Mutating a minibinder against a 2'-5' RNA ligase

The target is a 2'-5' RNA ligase from Beutenbergiaceae.

Target sequence: MTEQTLSFRSPFADGTSVGVAIEVPSPYREWLRDLRERFATDADTEIIPPHITLVPPVTLPTYDLTDVEKQLRAAARSVAPFTVELAGSGSFRPTTQVVYAALARGAASCDRLQEASRRGPLELDLRFDYHPHVTVAHDVPPEDLDAAETELEHFRAQFEATSFVLYELGPDGVWHTIRTFDLVGRDHLG

Starting binder: MEFTEEEKKEVYEELEEALREMYPHLSEERIRRKLNFNFDFMIEQIENGVSFEDFVEYLVWYTF

Computed backbone of the complex, before any changes:
């Protein structure tokens, strides 16, 4: 198998590409979307609203999402609605060329939710710690990353996370919401 | 430090081809942007024995 590690069974190969995230609500959604568009991050072919990733893009070998939806309903029952506070900027530099809006509150609930979501059909091995964030700029020159970091320095948002969504990548390069899952747990984050 | 500049050029070409297969919906320019801005990270992962599948998953988590 001469290409086994570089080309086959990739997250974006044949099959259904899905992702799971908490959406950032209005009015913060529009502000962050405008900022992301100014830096031309993913705007032209992987259009997705500002969000906190719970399960990143993965390709499933089926178009039948019944088991995925079942797992996500179970995840939704395990976490109660919780407060998200976004405060200031962060960067994964020098490791990856990313600037993001940082979470001041809600990270532990996001962590529990991503763990519950990544079971069964969406199982992924993590070789790194989960760090919830809202990506604003990536794959752009360093001066644009610096500009994005400066723009975000005083950004503040606070909202109740009451649901998360399952996205599917369409042939047009746009991520479409195909299901919303309401958080109905009684989790005290303990 | 483990790759010469000539070896890095060869790795670059292999990664470019792999990224085109992974992101068939992106233009050649967008593929090169992803490669150019993440190349040092990718080289470091390869030098540490990390498979392409594993370190691309890492990039996806942090950029998505």

Every structure and binding effect here, however believable, is a computed prediction and has not been measured.

Trial 1. Problem: Do N38R and F41W together weaken the starting binder's interaction with the target? Solution: Yes, the predicted interaction is far weaker. In the starting design, our reference, N38 hydrogen bonds to the target's D139 and F41 rests against its T95. Both replacements in this second helix are bulkier and may crowd the site, but the variant has no reliable pose in which to check. The reference stays.

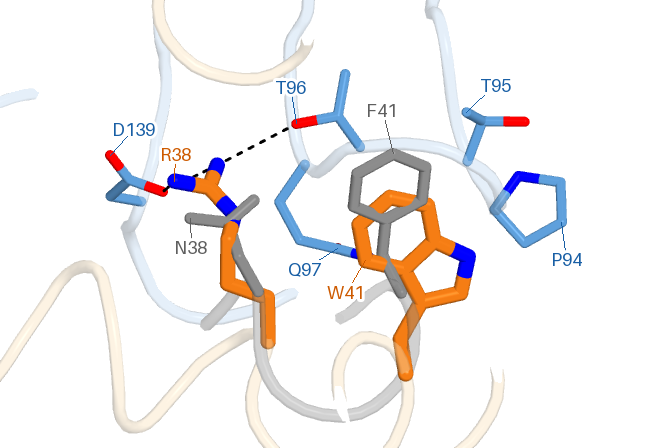
Binder mutations F41W and N38R, with old side chains in gray, new ones in orange and target residues P94, T95, T96, Q97 and D139 in blue. Dashes in these pictures mark polar contacts in a single prediction; the text goes by what most predictions agree on, which may be fewer bonds.

Trial 2. Problem: Is Y23F worth making? Solution: Not for binding, where little change is expected. The binder's loop residue Y23 lies against the target's F12. Phenylalanine keeps no steady contact, and binder Y62 loses a backbone hydrogen bond to target H133. Neither interaction seems essential, and the mutation is set aside.

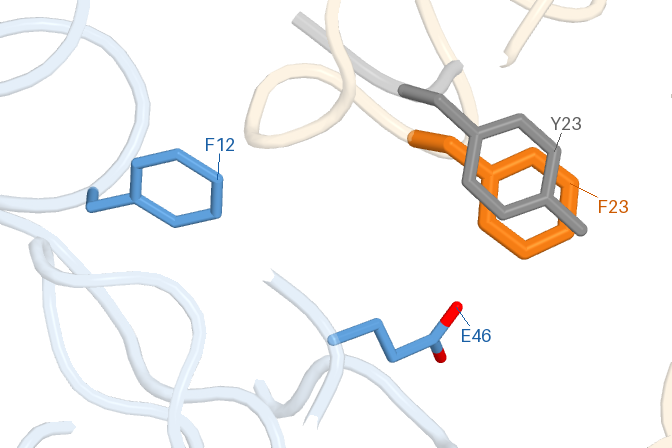
Y23F with target residues F12 and E46.

Trial 3. Problem: Where does the F37L, E57M variant stand relative to the reference? Solution: About level in predicted binding. The binder's F37, in the second helix, covers the target's D139, V140 and P141, while the smaller leucine misses P141. Position 57, in the third helix, only grazes the target either way. Other contacts come and go, perhaps offsetting one another. Neither mutation is kept.

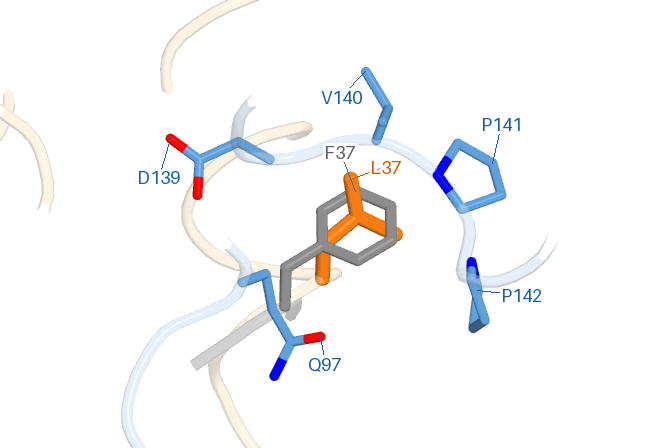
F37L with target residues Q97, D139, V140 and P141.

Trial 4. Problem: How do M22D and T63S alter the interaction? Solution: They enhance it in the prediction. The binder's M22, in the first helix, packs against the target's S10 and P11, whereas aspartate makes no lasting contact. Near the end of the third helix, serine touches target H138 just as threonine does. The pose shifts: binder E29 meets target A43, F41 reaches target P94, and N38 hydrogen bonds to the backbone of target Q97. This new seating may explain the gain, though neither mutation can claim it alone. Both enter the reference.

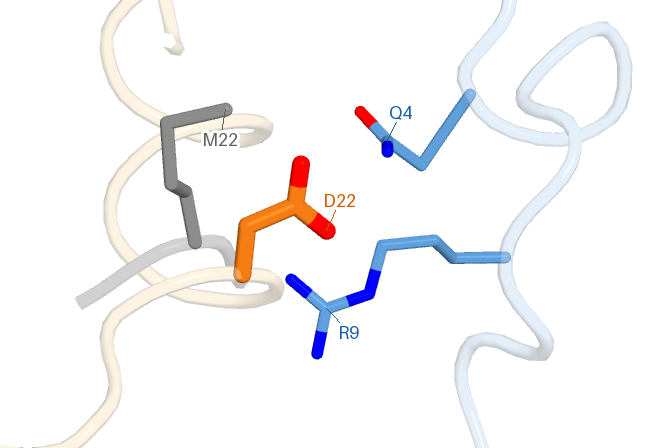
M22D with target residues Q4 and R9, the old binder overlaid on the new pose.

Trial 5. Problem: Does Y62G weaken or strengthen the binder's grip? Solution: It weakens the modelled grip. From the third helix, the binder's Y62 sets its ring against the target's F92, T96 and F128. Glycine retains a backbone hydrogen bond to target T135 but loses the one to H133, along with all the ring packing. That loss, perhaps with glycine's tendency to loosen helices, probably outweighs new backbone bonds elsewhere. Y62 stays.

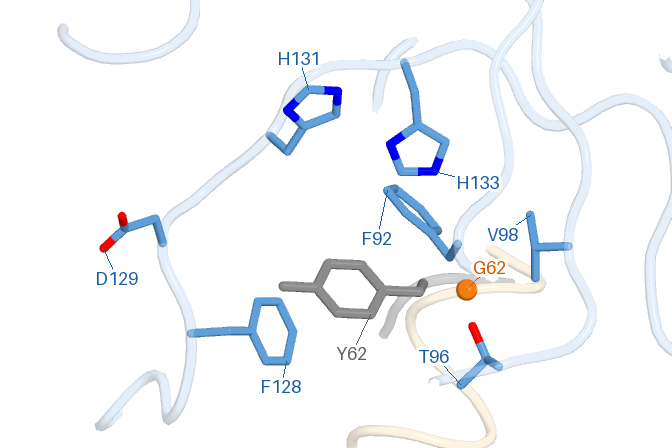
Y62G with target residues including F92, T96, F128 and H133.

Trial 6. Problem: Does F64Y weaken the interaction? Solution: No, it is predicted to tighten greatly. The binder's last residue, F64, packs among the target's I48, H51, T53, P57 and W175. Tyrosine gives up some of that packing but keeps P57 and a backbone bond to H51, while adding a hydrogen bond to E46 and a backbone bond to T53. Its hydroxyl is a natural donor for the glutamate and may help fix the end of the chain. F64Y joins the reference.

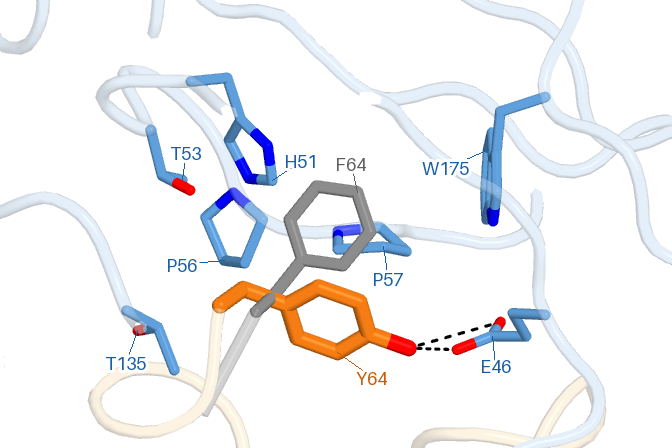
F64Y with target residues including E46, H51, T53, P57 and W175.

Trial 7. Problem: Are F37N and S51Y worth making together? Solution: Probably not, as binding is predicted to fall sharply. The binder's N37 hydrogen bonds to the target's D139 and touches Q97, but abandons V140 and P141. Binder loop position 51, previously without a steady partner, now bonds to the backbone of target S7. The binder adopts a different pose, and either mutation could be responsible. Both are dropped.

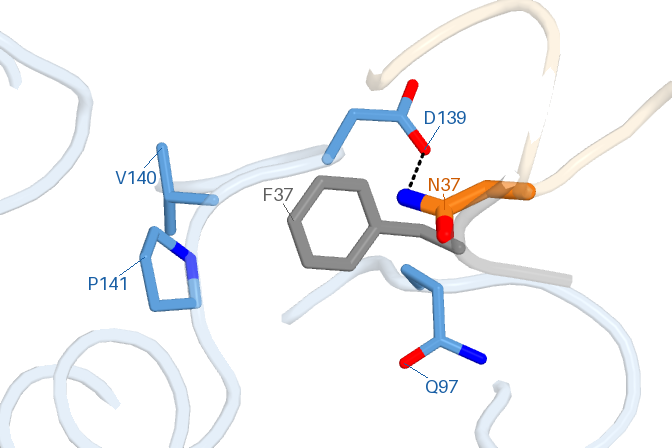
F37N with target residues Q97, D139, V140 and P141.

Trial 8. Problem: Where does F37M stand relative to the reference? Solution: Far behind in predicted binding. Methionine keeps the target's D139 and V140 but misses P141, and binder S63 loses touch with target H138. A flexible chain may fit here less well than a flat ring. Yet leucine also misses P141 in trial 3, with no net cost alongside E57M on an earlier reference, so the contacts do not fully explain the drop. F37 stays.

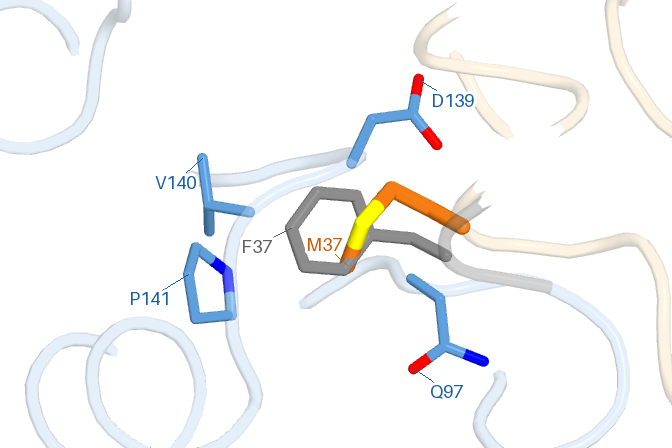
F37M with target residues Q97, D139, V140 and P141.

Trial 9. Problem: How do R30L, N38F, E53N and Y58E alter the interaction? Solution: The predicted interaction is greatly diminished. In the reference, binder R30 forms a salt bridge with target E46, N38 bonds to target Q97 and D139, Y58 packs against target T95 and F128, and E53 brushes target R127. The mutations make two polar anchors greasy and put a charge beside a hydrophobic patch. With no dependable pose, the blame cannot be divided, and none is kept.

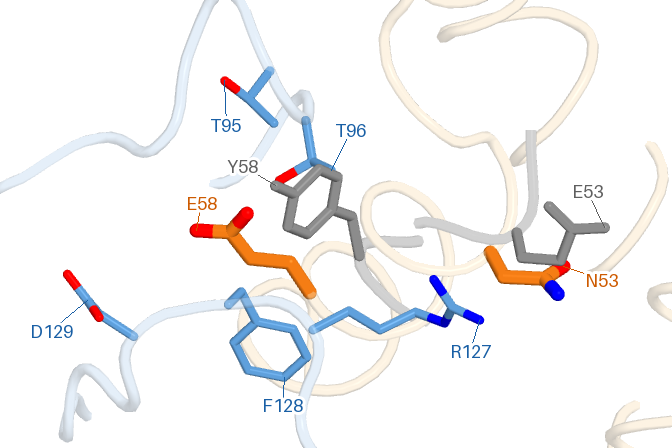
Y58E and E53N with target residues including T95, R127 and F128, the variant overlaid on the reference pose.

Trial 10. Problem: Does H25F weaken or strengthen the grip? Solution: Neither, the computed grip is essentially unchanged. The binder's loop residue H25 leans on the target's P57, and phenylalanine extends that contact to L169. A nonpolar ring suits both neighbors, but the extra contact apparently adds little. The reference stands.

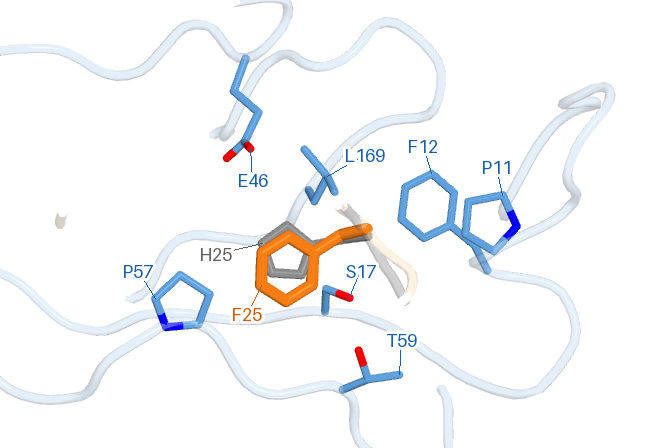
H25F with target residues including S17, E46, P57 and L169.

Trial 11. Problem: Do N38H and E53D weaken the interaction? Solution: Yes, the prediction is far weaker. The binder's H38 keeps the bond to the target's Q97 backbone and touches T96, but loses the hydrogen bond to D139. Binder position 53 only skims target R127 with either acid. Contacts also shuffle elsewhere, so the missing D139 bond is a likely cause but an unproven one. Both mutations are dropped.

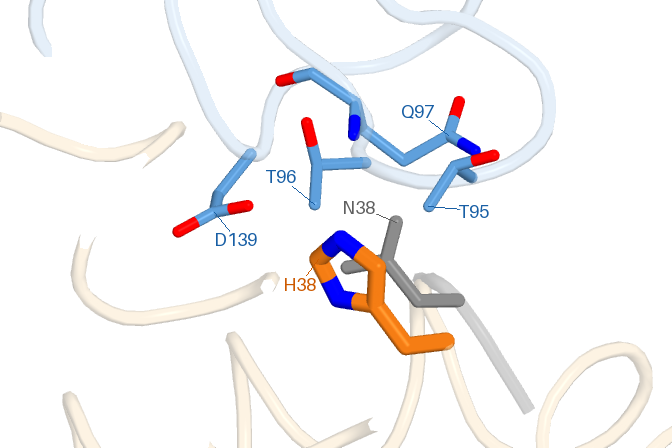
N38H with target residues T95, T96, Q97 and D139.

Trial 12. Problem: Is H25F combined with S63R worth making? Solution: Probably not, since a large loss of binding is expected. The binder's F25 touches the target's S17 and P57. R63 keeps serine's contacts and adds a salt bridge to target D44 and a hydrogen bond to target H138. Meanwhile, binder R30 switches from target E46 to D44, and binder R33 leaves target A43. Since H25F alone is neutral, suspicion falls on the long arginine, which may unsettle its neighbors. The reference stands.

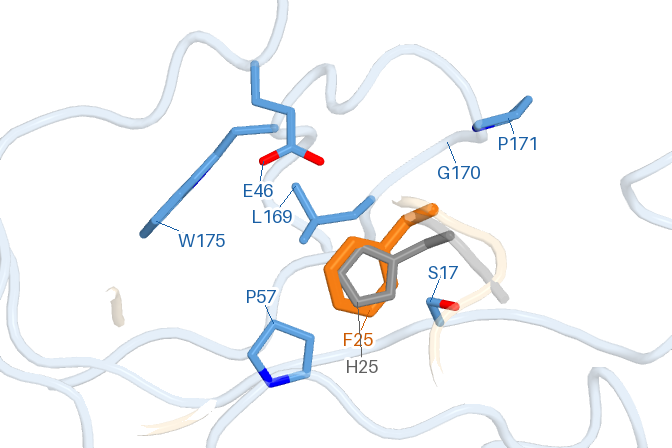
H25F with target residues including S17, E46, P57 and L169.

Trial 13. Problem: Where does the H25F, S27T, E57Q, Y58I variant stand relative to the reference? Solution: Ahead in predicted binding. The binder's F25 adds the target's E46 and L169 to its P57 contact, while loop residue T27 merely grazes target A43 and T45. Binder I58 keeps target F128 but releases T95. Binder Q57 retains glutamate's packing on target R127 and F128, adds L126, and hydrogen bonds to the backbone of D125 and R127. An amide can donate hydrogen bonds where a carboxylate cannot, which is an appealing explanation, though no variant isolates it. All four enter the reference.

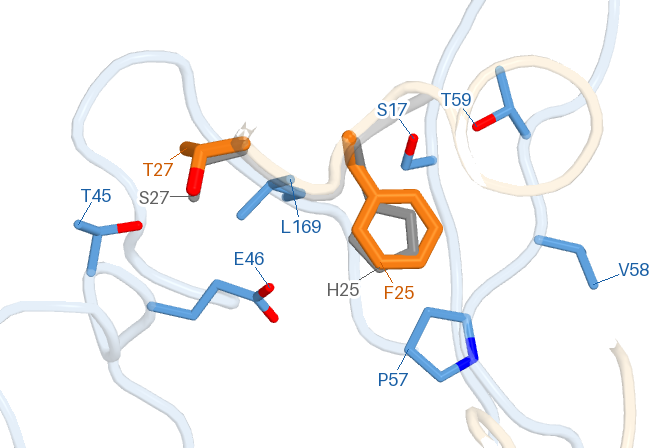
H25F and S27T with target residues including T45, E46, P57 and L169.

Trial 14. Problem: How do F25I, T27E, F37R and F41W alter the interaction? Solution: They greatly diminish it in the model, leaving no trustworthy pose. The binder loses its F25 ring beside the target's P57, gains an acid at lightly contacting position 27, swaps F37 for a charge near target V140 and P141, and enlarges F41 beside target P94 and T95. Any of these could hurt, and none is kept.

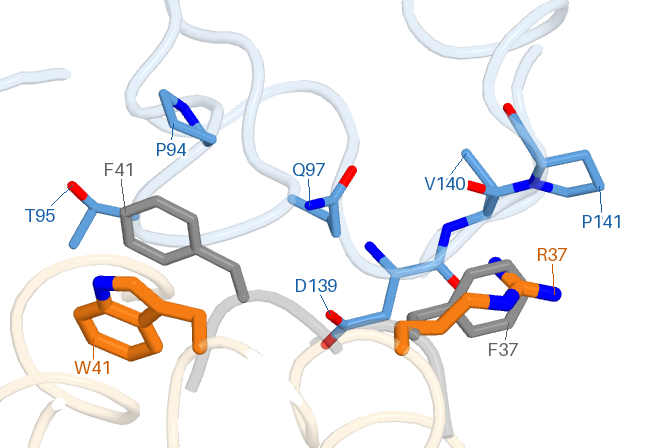
F37R and F41W with target residues including P94, T95, D139, V140 and P141.

Trial 15. Problem: Do F25L, R33K, F37I and F55V weaken or strengthen the grip? Solution: They weaken the predicted grip substantially. The binder's L25 keeps only the target's L169. In the second helix, K33 forms a salt bridge with target D44, giving up arginine's contact with target T41 and its bond to the D139 backbone. Binder I37 touches target Q97 and D139 but leaves V140 and P141, and V55 loses a faint contact with target T95. Shrinking several side chains at once may cost too much packing. The reference stands.

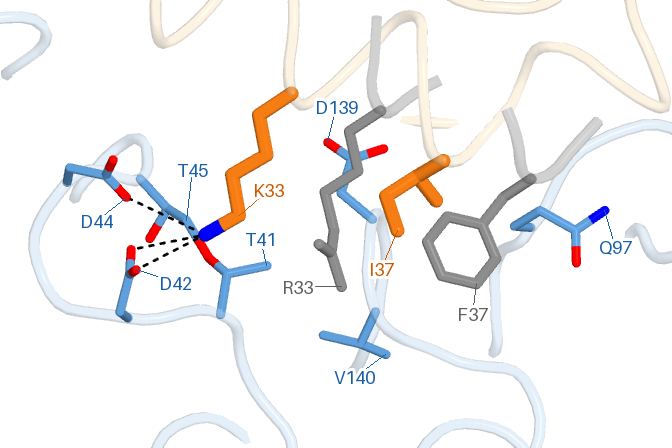
R33K and F37I with target residues including T41, D44, Q97, D139 and V140.

The best design overall comes from trial 13 and carries M22D, H25F, S27T, E57Q, Y58I, T63S and F64Y. Its modelled interface is confident, and its predicted binding is far better than the starting binder's.

Final binder: MEFTEEEKKEVYEELEEALREDYPFLTEERIRRKLNFNFDFMIEQIENGVSFEDFVQILVWYSY

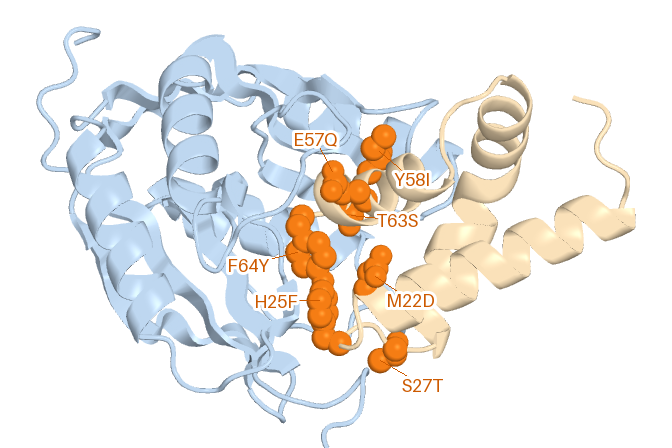
The whole final complex, with the target in pale blue, the binder in pale orange and side chains that differ from the start as orange spheres.

What does this target want? The predictions favor an aromatic end to the binder. Y64 supplies a ring for the target's P57 and a hydroxyl for E46, and Y62 covers the target's F92 and F128. Binder W61, never mutated, packs broadly against target residues including P56, L126 and F128. Between the tyrosines, small S63 is preferred to arginine. Binder Q57, I58 and F25 also suit their sites, although their predicted gain comes as a group with T27.

Along the binder's second helix, the predictions favor F37 over the target's V140 and P141, N38 bridging its Q97 and D139, and F41 against its P94 and T95. Basic binder residues meet target acids, R30 pairing with E46 and K34 with D139, as binder D54 does with the oppositely charged target R127.

The predictions argue against glycine at binder position 62, methionine at 37 and arginine at 63. Every variant that replaces N38, introduces W41 or makes position 37 polar also fares badly, though always with other mutations present. A new salt bridge or hydrogen bond is no guarantee of better predicted binding when established contacts give way.